A binder for this site on a PadR family transcriptional regulator from Bacillota faces two kinds of chemistry. One part of the surface is helical, with tyrosines, a proline and glycines that leave the backbone accessible. The other is a loop bearing glutamate, arginine and lysine side by side. A 64-residue minibinder has to reconcile nonpolar packing with these mixed charges.

Target sequence: MENDFYYLTRTTRGDIIITSTTHDVIRGRKMKKEIKEGPLTETAFLILLAMYKPNHGYGVMQFVEEKTKGRVVFGPGTLYGAINNLAKKKWIEPCPVDPEERKKDYIITELGRAQVELEMNRLEEIYNIAIETVKGGAKDEKDI

Starting binder: MPKPVSEMSPEERAETYRRLMAKMGRNELSDADIIRWAQHEPLEAAKGLLAEYDVPLEDYEAAQ

Co-folded model of the target and the binder:
Amino acid sequence: MENDFYYLTRTTRGDIIITSTTHDVIRGRKMKKEIKEGPLTETAFLILLAMYKPNHGYGVMQFVEEKTKGRVVFGPGTLYGAINNLAKKKWIEPCPVDPEERKKDYIITELGRAQVELEMNRLEEIYNIAIETVKGGAKDEKDI
Amino acid sequence: MPKPVSEMSPEERAETYRRLMAKMGRNELSDADIIRWAQHEPLEAAKGLLAEYDVPLEDYEAAQ
Repeated sequence: MENDFYYLTRTTRGDIIITSTTHDVIRGRKMKKEIKEGPLTETAFLILLAMYKPNHGYGVMQFVEEKTKGRVVFGPGTLYGAINNLAKKKWIEPCPVDPEERKKDYIITELGRAQVELEMNRLEEIYNIAIETVKGGAKDEKDI
Repeated sequence: MPKPVSEMSPEERAETYRRLMAKMGRNELSDADIIRWAQHEPLEAAKGLLAEYDVPLEDYEAAQ
């Protein structure tokens, strides 16, 4: 976690995945492993984006409502659980703050950033497929 | 006495929740506010919230 380095790679099957590199102090060399994760929910993705800078629950609500122009609004009983799930996955972490304060700030981790980038690639692929199917079919039917 | 969250209309729940979150952003949450926030959460999340803020579960249960 402290020394992990995360980046996107492409498998021989063409899948884009997260690869982590960890320095093995005992062996004196880098260790690699693949991290596979399914699609993110819209809610998880947006919360992660809101936490690219230190942020708390109210700030997340404001960010998401503003960026989606009111389409996504966190209701009672959903925001705290979603934030806690992301923290359990180590995709966000508590900021170092005075433990007596009741404002709890989080920030995205390097693993969380990798998950965002993986989701961005997935969405781009799907969007390109949609564009080619919906628009390209009409454009590419110039064949006689 | 403020009514429990479970007795609020959807509009009242949304308004009180937003006010609680704004207070959290200003670092102004009291124990009573934490209890009211916990009433907005599913039970397991509510227990975790109360423990995180050192608010006794008994105080939450008494407020139900």

All structures and outcomes here are computed predictions, and none has been confirmed by experiment.

## Candidate 1: I34V, W37L, Q39R, L49F

In the starting binder, W37 in helix 2 and L49 in helix 3 rest against target Y80, I34 grazes target R102, and Q39 has no steady partner. Together, I34V, W37L, Q39R and L49F are expected to reduce affinity sharply. No reliable pose emerges. Disturbed packing around Y80 is plausible, though the edits cannot be separated here.

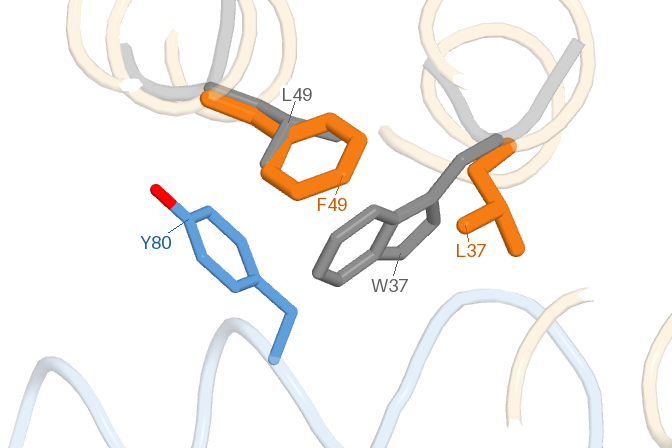
L49F and W37L are overlaid on the earlier pose near target Y80, with old side chains gray, new ones orange and target residues blue. Dashes in these pictures mark polar contacts in a single prediction; a bond that most other predictions lack is treated as absent in the text.

## Candidate 2: N27D

The binder's loop residue N27 touches target E101 and K103 and hydrogen-bonds to the backbone of R102 and K103. N27D, which turns its amide into a carboxylate, is expected to reduce affinity. The backbone bonds survive, but a negative charge now sits near E101, suggesting repulsion. Binder M24, S30 and A45 also lose contacts with target H56, R102 and Y80, respectively.

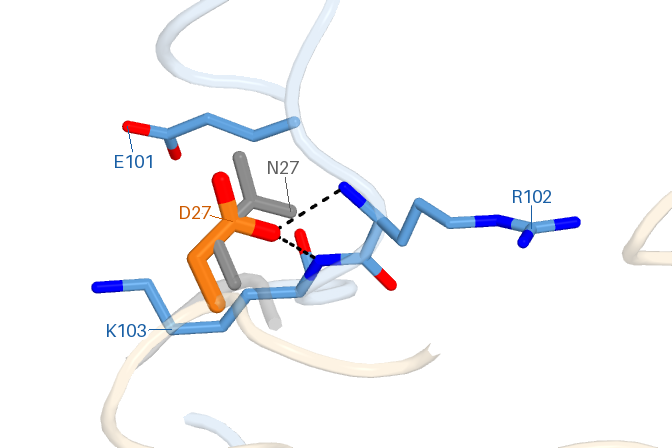
N27D is shown beside target E101, R102 and K103.

## Candidate 3: W37L

W37L alone replaces the indole lying against target Y80 with a smaller, branched side chain. A large loss of affinity is expected, and the binder cannot be placed with confidence. The starting interface apparently depends on the tryptophan's broad contact.

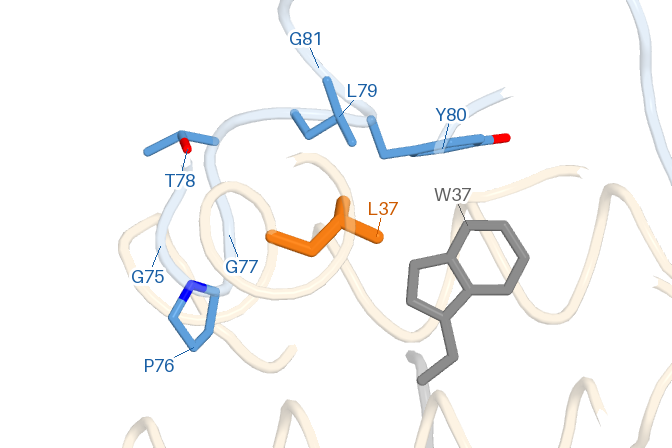
W37L is overlaid on the earlier pose along target G75 to G81.

## Candidate 4: M24W, A45D, G48Y, A51K

M24W enlarges a helix 1 residue that touches target H56, G57 and K103. In helix 3, A45D alters a contact with target Y80, G48Y adds a ring where glycine only brushes Y80, and A51K changes a position without a partner. The combination is expected to enhance affinity and becomes the current lead.

Binder W24 meets target G57 and K103 and hydrogen-bonds to the R102 backbone, while binder Y48 lies against target Y80. The new D45 only skims the target, and K51 stays free. Elsewhere, binder R13 gains target P76, and binder Y53 loses a backbone bond to target R102 and its packing with K104. The added aromatic surface may explain the gain, but no edit is isolated.

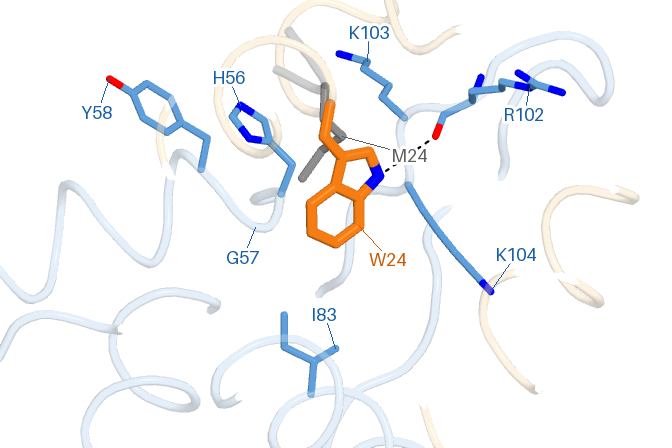
M24W is shown among target residues including H56, G57, R102 and K103.

## Candidate 5: Y17E, A22I, H40E, Y48F

Binder Y17 contacts target M61, G75 and P76, and binder A22 meets target Y58. Binder H40 touches target P76 and shares a backbone hydrogen bond with G77, while binder Y48 covers target Y80. Making Y17E, A22I, H40E and Y48F together is expected to reduce affinity greatly, leaving no dependable pose. New carboxylates beside the nonpolar P76 are one possible cause.

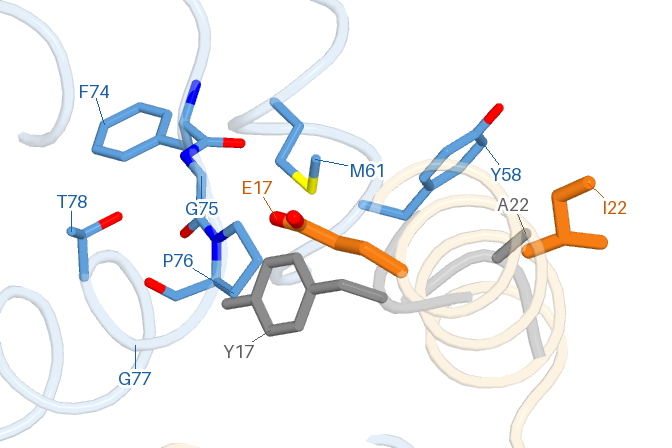
Y17E and A22I are overlaid on the earlier pose near target Y58, M61, G75 and P76.

## Candidate 6: N27D

In the current lead, binder N27 still touches target E101 and K103 and bonds to the backbone of that loop. Here N27D is expected to reduce affinity severely. Repulsion from E101 may again contribute, but there is no trustworthy pose in which to check.

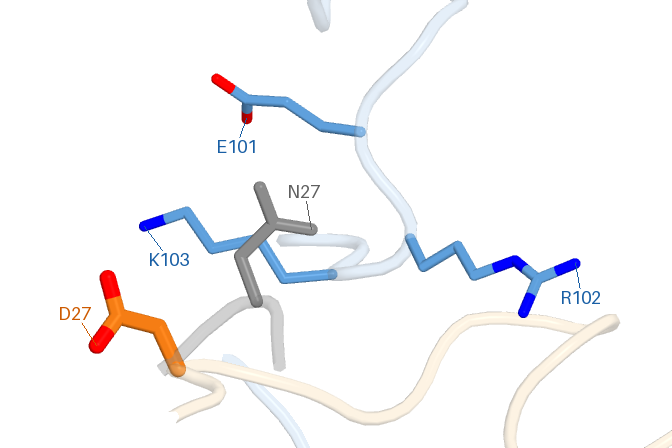
N27D is overlaid on the earlier pose by target E101, R102 and K103.

## Candidate 7: R13Y, W24Y, N27D, E41K

R13Y changes the binder's contact with target P76, W24Y shrinks the ring at target G57 and K103, N27D adds charge near target E101, and E41K reverses a charge beside target Y80. Affinity is expected to fall steeply, and the binder finds no settled position. N27D alone has a similar effect on this lead, so little can be inferred about the others.

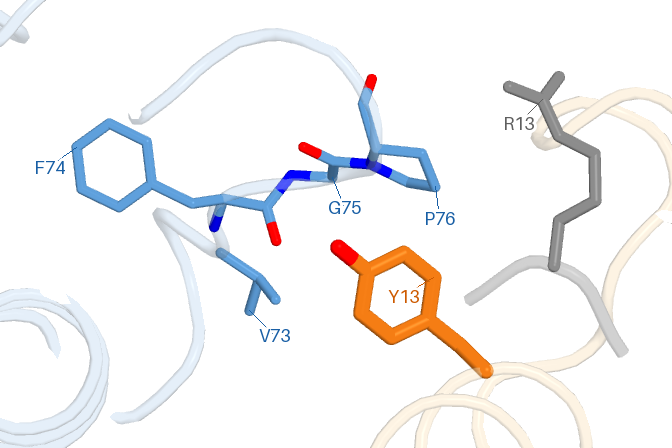
R13Y is overlaid on the earlier pose near target V73 to P76.

## Candidate 8: L29F

The binder's loop residue L29 hydrogen-bonds to target R102 through its own backbone. L29F is expected to reduce affinity markedly, and the predicted placement becomes uncertain. The contact does not explain this, since phenylalanine has the same backbone groups. Its ring may distort the binder's loop.

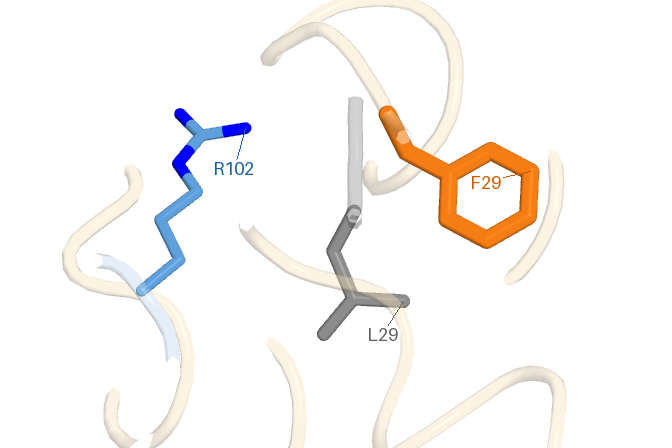
L29F is overlaid on the earlier pose next to target R102.

## Candidate 9: L49E

L49E puts a carboxylate in helix 3 where leucine presses against target Y80. The expected result is a large reduction in affinity, with no secure pose. Burying a charge costs favorable interactions with water, which probably makes glutamate a poor substitute in this nonpolar contact.

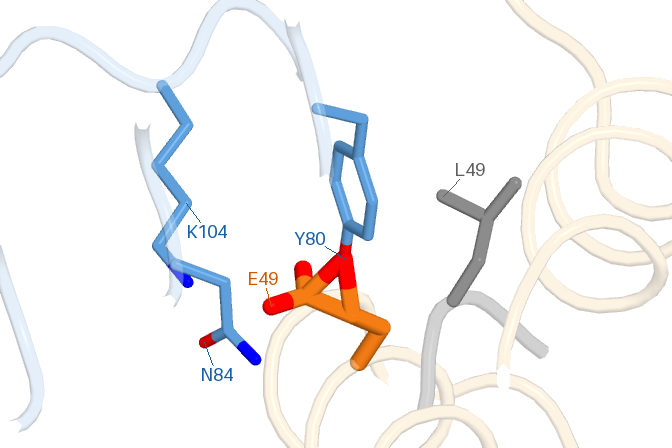
L49E is shown with target Y80, N84 and K104.

## Candidate 10: N27I

N27I substitutes a hydrocarbon for the binder amide that bonds to the backbone of target R102 and K103. This is expected to reduce affinity strongly, and no clear binding mode remains. Isoleucine's side chain cannot form hydrogen bonds, so the position likely needs a polar group.

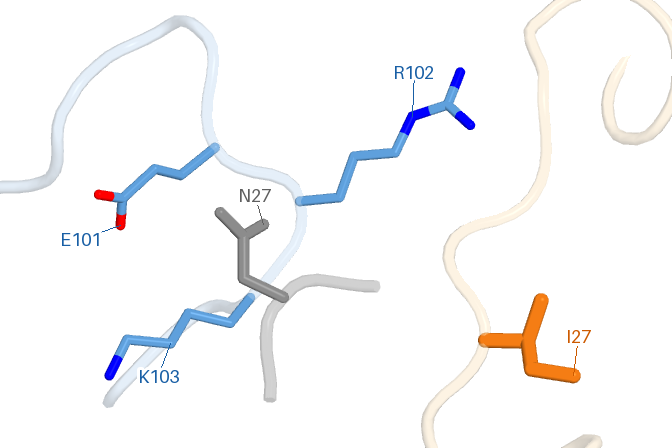
N27I is overlaid on the earlier pose beside target E101, R102 and K103.

## Candidate 11: G25Y

Binder G25, in helix 1, makes glancing contact with target H56 and K103. With G25Y, a steep drop in affinity is expected. The complex is not reliably modelled; the ring may lack room, or the binder may need glycine's backbone freedom as the helix approaches its loop.

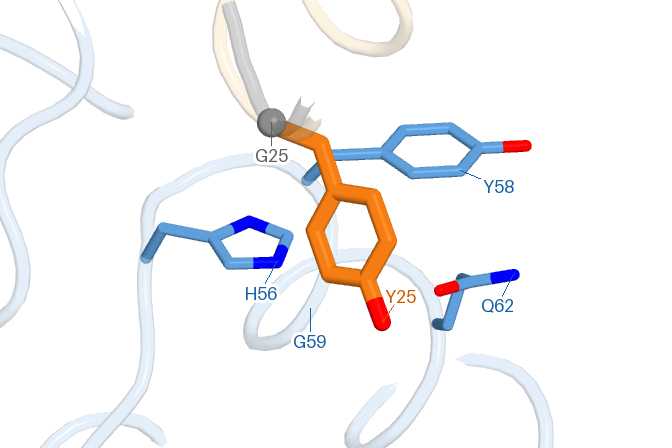
G25Y is overlaid on the earlier pose near target H56, Y58, G59 and Q62.

## Candidate 12: W37L

Binder W37 still lies against target Y80, now in a design carrying the edits of candidate 4. In this setting W37L is expected to enhance affinity, and it joins the current lead.

The pose shifts. Binder L37 and M21 settle against target P76, and binder W24 reaches target Y58 and M61, while binder R13 and Y17 give up their packing around P76. The contrast with candidate 3 suggests that the earlier edits, perhaps through their added rings, make W37 dispensable and allow a different fit.

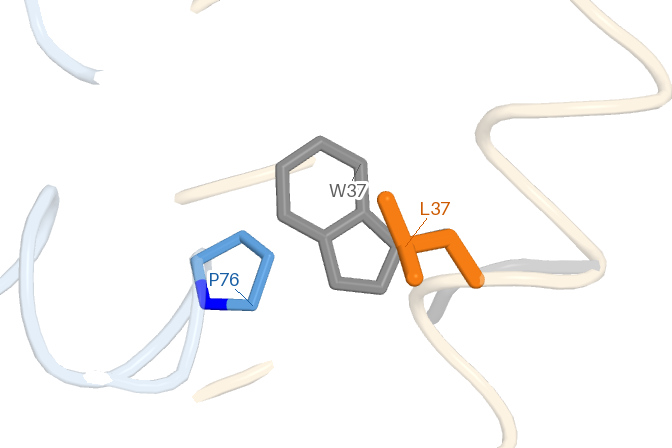
W37L is shown near target P76, with the old binder overlaid on the new pose.

## Candidate 13: Y17T, N27V, E41S, L49K

Binder Y17 now only brushes target G75 and P76, and binder N27 skims target E101 to K103. Binder E41 hydrogen-bonds to target T78 and the backbone of G77 and T78, while binder L49 touches target P76 and Y80. Y17T, N27V, E41S and L49K are jointly expected to reduce affinity greatly. No convincing pose results. Serine may be too short to keep the glutamate's bonds, and lysine may bring charge into a nonpolar contact, but neither is tested alone.

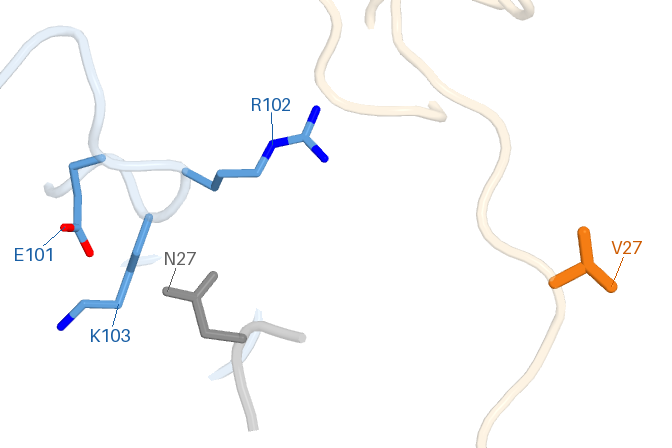
N27V is overlaid on the earlier pose near target E101, R102 and K103.

## Candidate 14: E11K

E11K reverses the charge of a helix 1 residue with no lasting target contact. Affinity is expected to stay about the same, and the edit is not kept. The lysine also finds no partner, which probably explains the indifference.

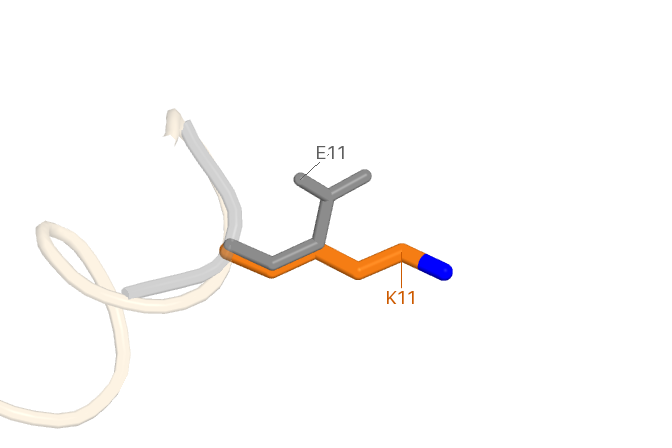
E11K is shown with no target residue close enough to draw.

## Candidate 15: S30Y

The binder's small loop residue S30 lightly touches target R102. S30Y is expected to reduce affinity by a wide margin, and the pose becomes indeterminate. So faint a contact does not account for the loss, though a bulky ring might crowd the loop.

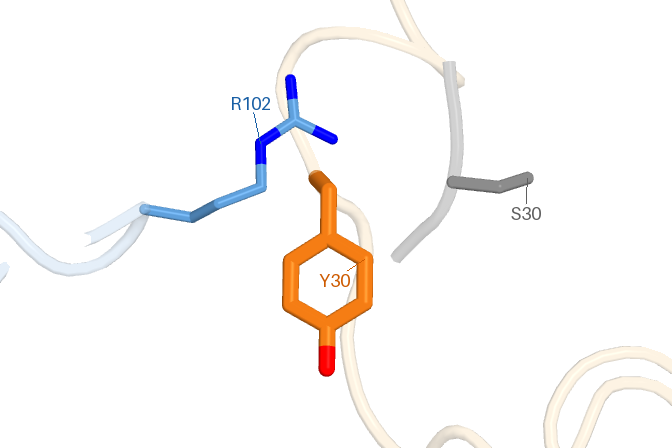
S30Y is overlaid on the earlier pose beside target R102.

## Candidate 16: N27D

N27D is now made in the shifted pose, where the binder's asparagine scarcely reaches target E101, R102 and K103. The edit is expected to enhance affinity and is carried into the current lead.

Binder D27 nestles against target R102 and K103 and hydrogen-bonds to their backbone, without the close approach to E101 seen in candidate 2. The shift plausibly lets the carboxylate benefit from backbone NH groups and nearby positive charges with less repulsion.

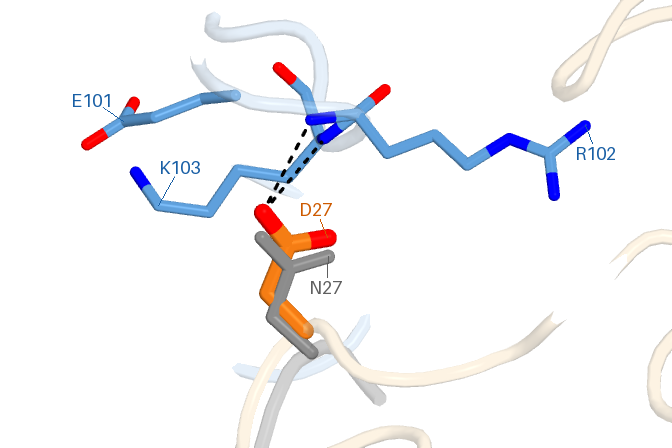
N27D is shown with target E101, R102 and K103.

## Candidate 17: E52A

Binder E52, in helix 3, lies against target Y80 and Y106, hydrogen-bonds to Y106, and bonds through its backbone to target K104. Trimming it with E52A is expected to reduce affinity heavily. No reliable complex is predicted, probably because alanine can supply neither the packing nor the bond to Y106.

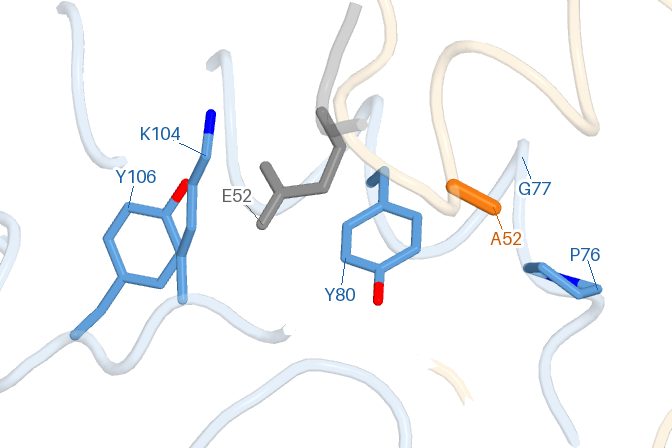
E52A is overlaid on the earlier pose among target P76, G77, Y80, K104 and Y106.

## The resulting interface

The best design is candidate 16, which carries M24W, N27D, W37L, A45D, G48Y and A51K. Together these edits are expected to enhance affinity greatly over the start, and the interface is predicted with confidence.

Final binder: MPKPVSEMSPEERAETYRRLMAKWGRDELSDADIIRLAQHEPLEDAKYLLKEYDVPLEDYEAAQ

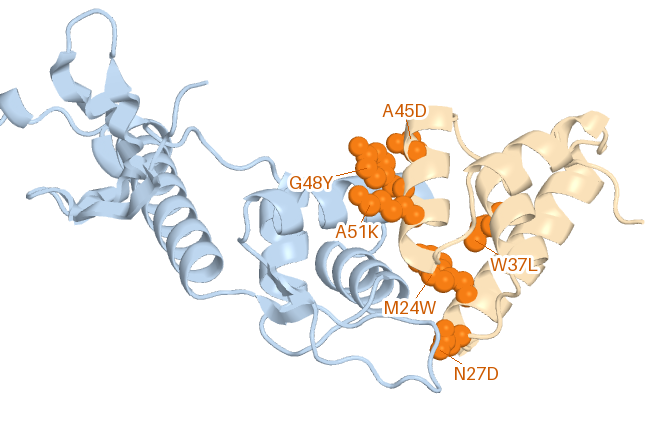
The final complex has the target in pale blue and the binder in pale orange, with side chains that differ from the start as orange spheres.

The predictions favor aromatic and aliphatic cover for the target's helical surface. Binder W24 spans target G57, Y58, M61, P76, L79 and Y80. Binder Y48, L49 and Y53 also gather around target Y80, while binder M21, L37 and L49 meet target P76.

They also favor carboxylates with specific partners: binder E41 at target G77 and T78, binder E52 at target Y106, and binder D27 at the backbone of target R102 and K103. Binder D31 and D54 form salt bridges with target R102 and K104, and binder K51 bonds to target N84, though these contributions are not tested separately.

On the binder, the predictions argue against charge at position 49, truncation at 52, a nonpolar side chain at 27, and aromatic bulk at 25, 29 or 30. Other preferences depend on context: leucine at 37 is favored only after the group of edits that includes W24 and Y48, and aspartate at 27 only in the shifted pose that follows.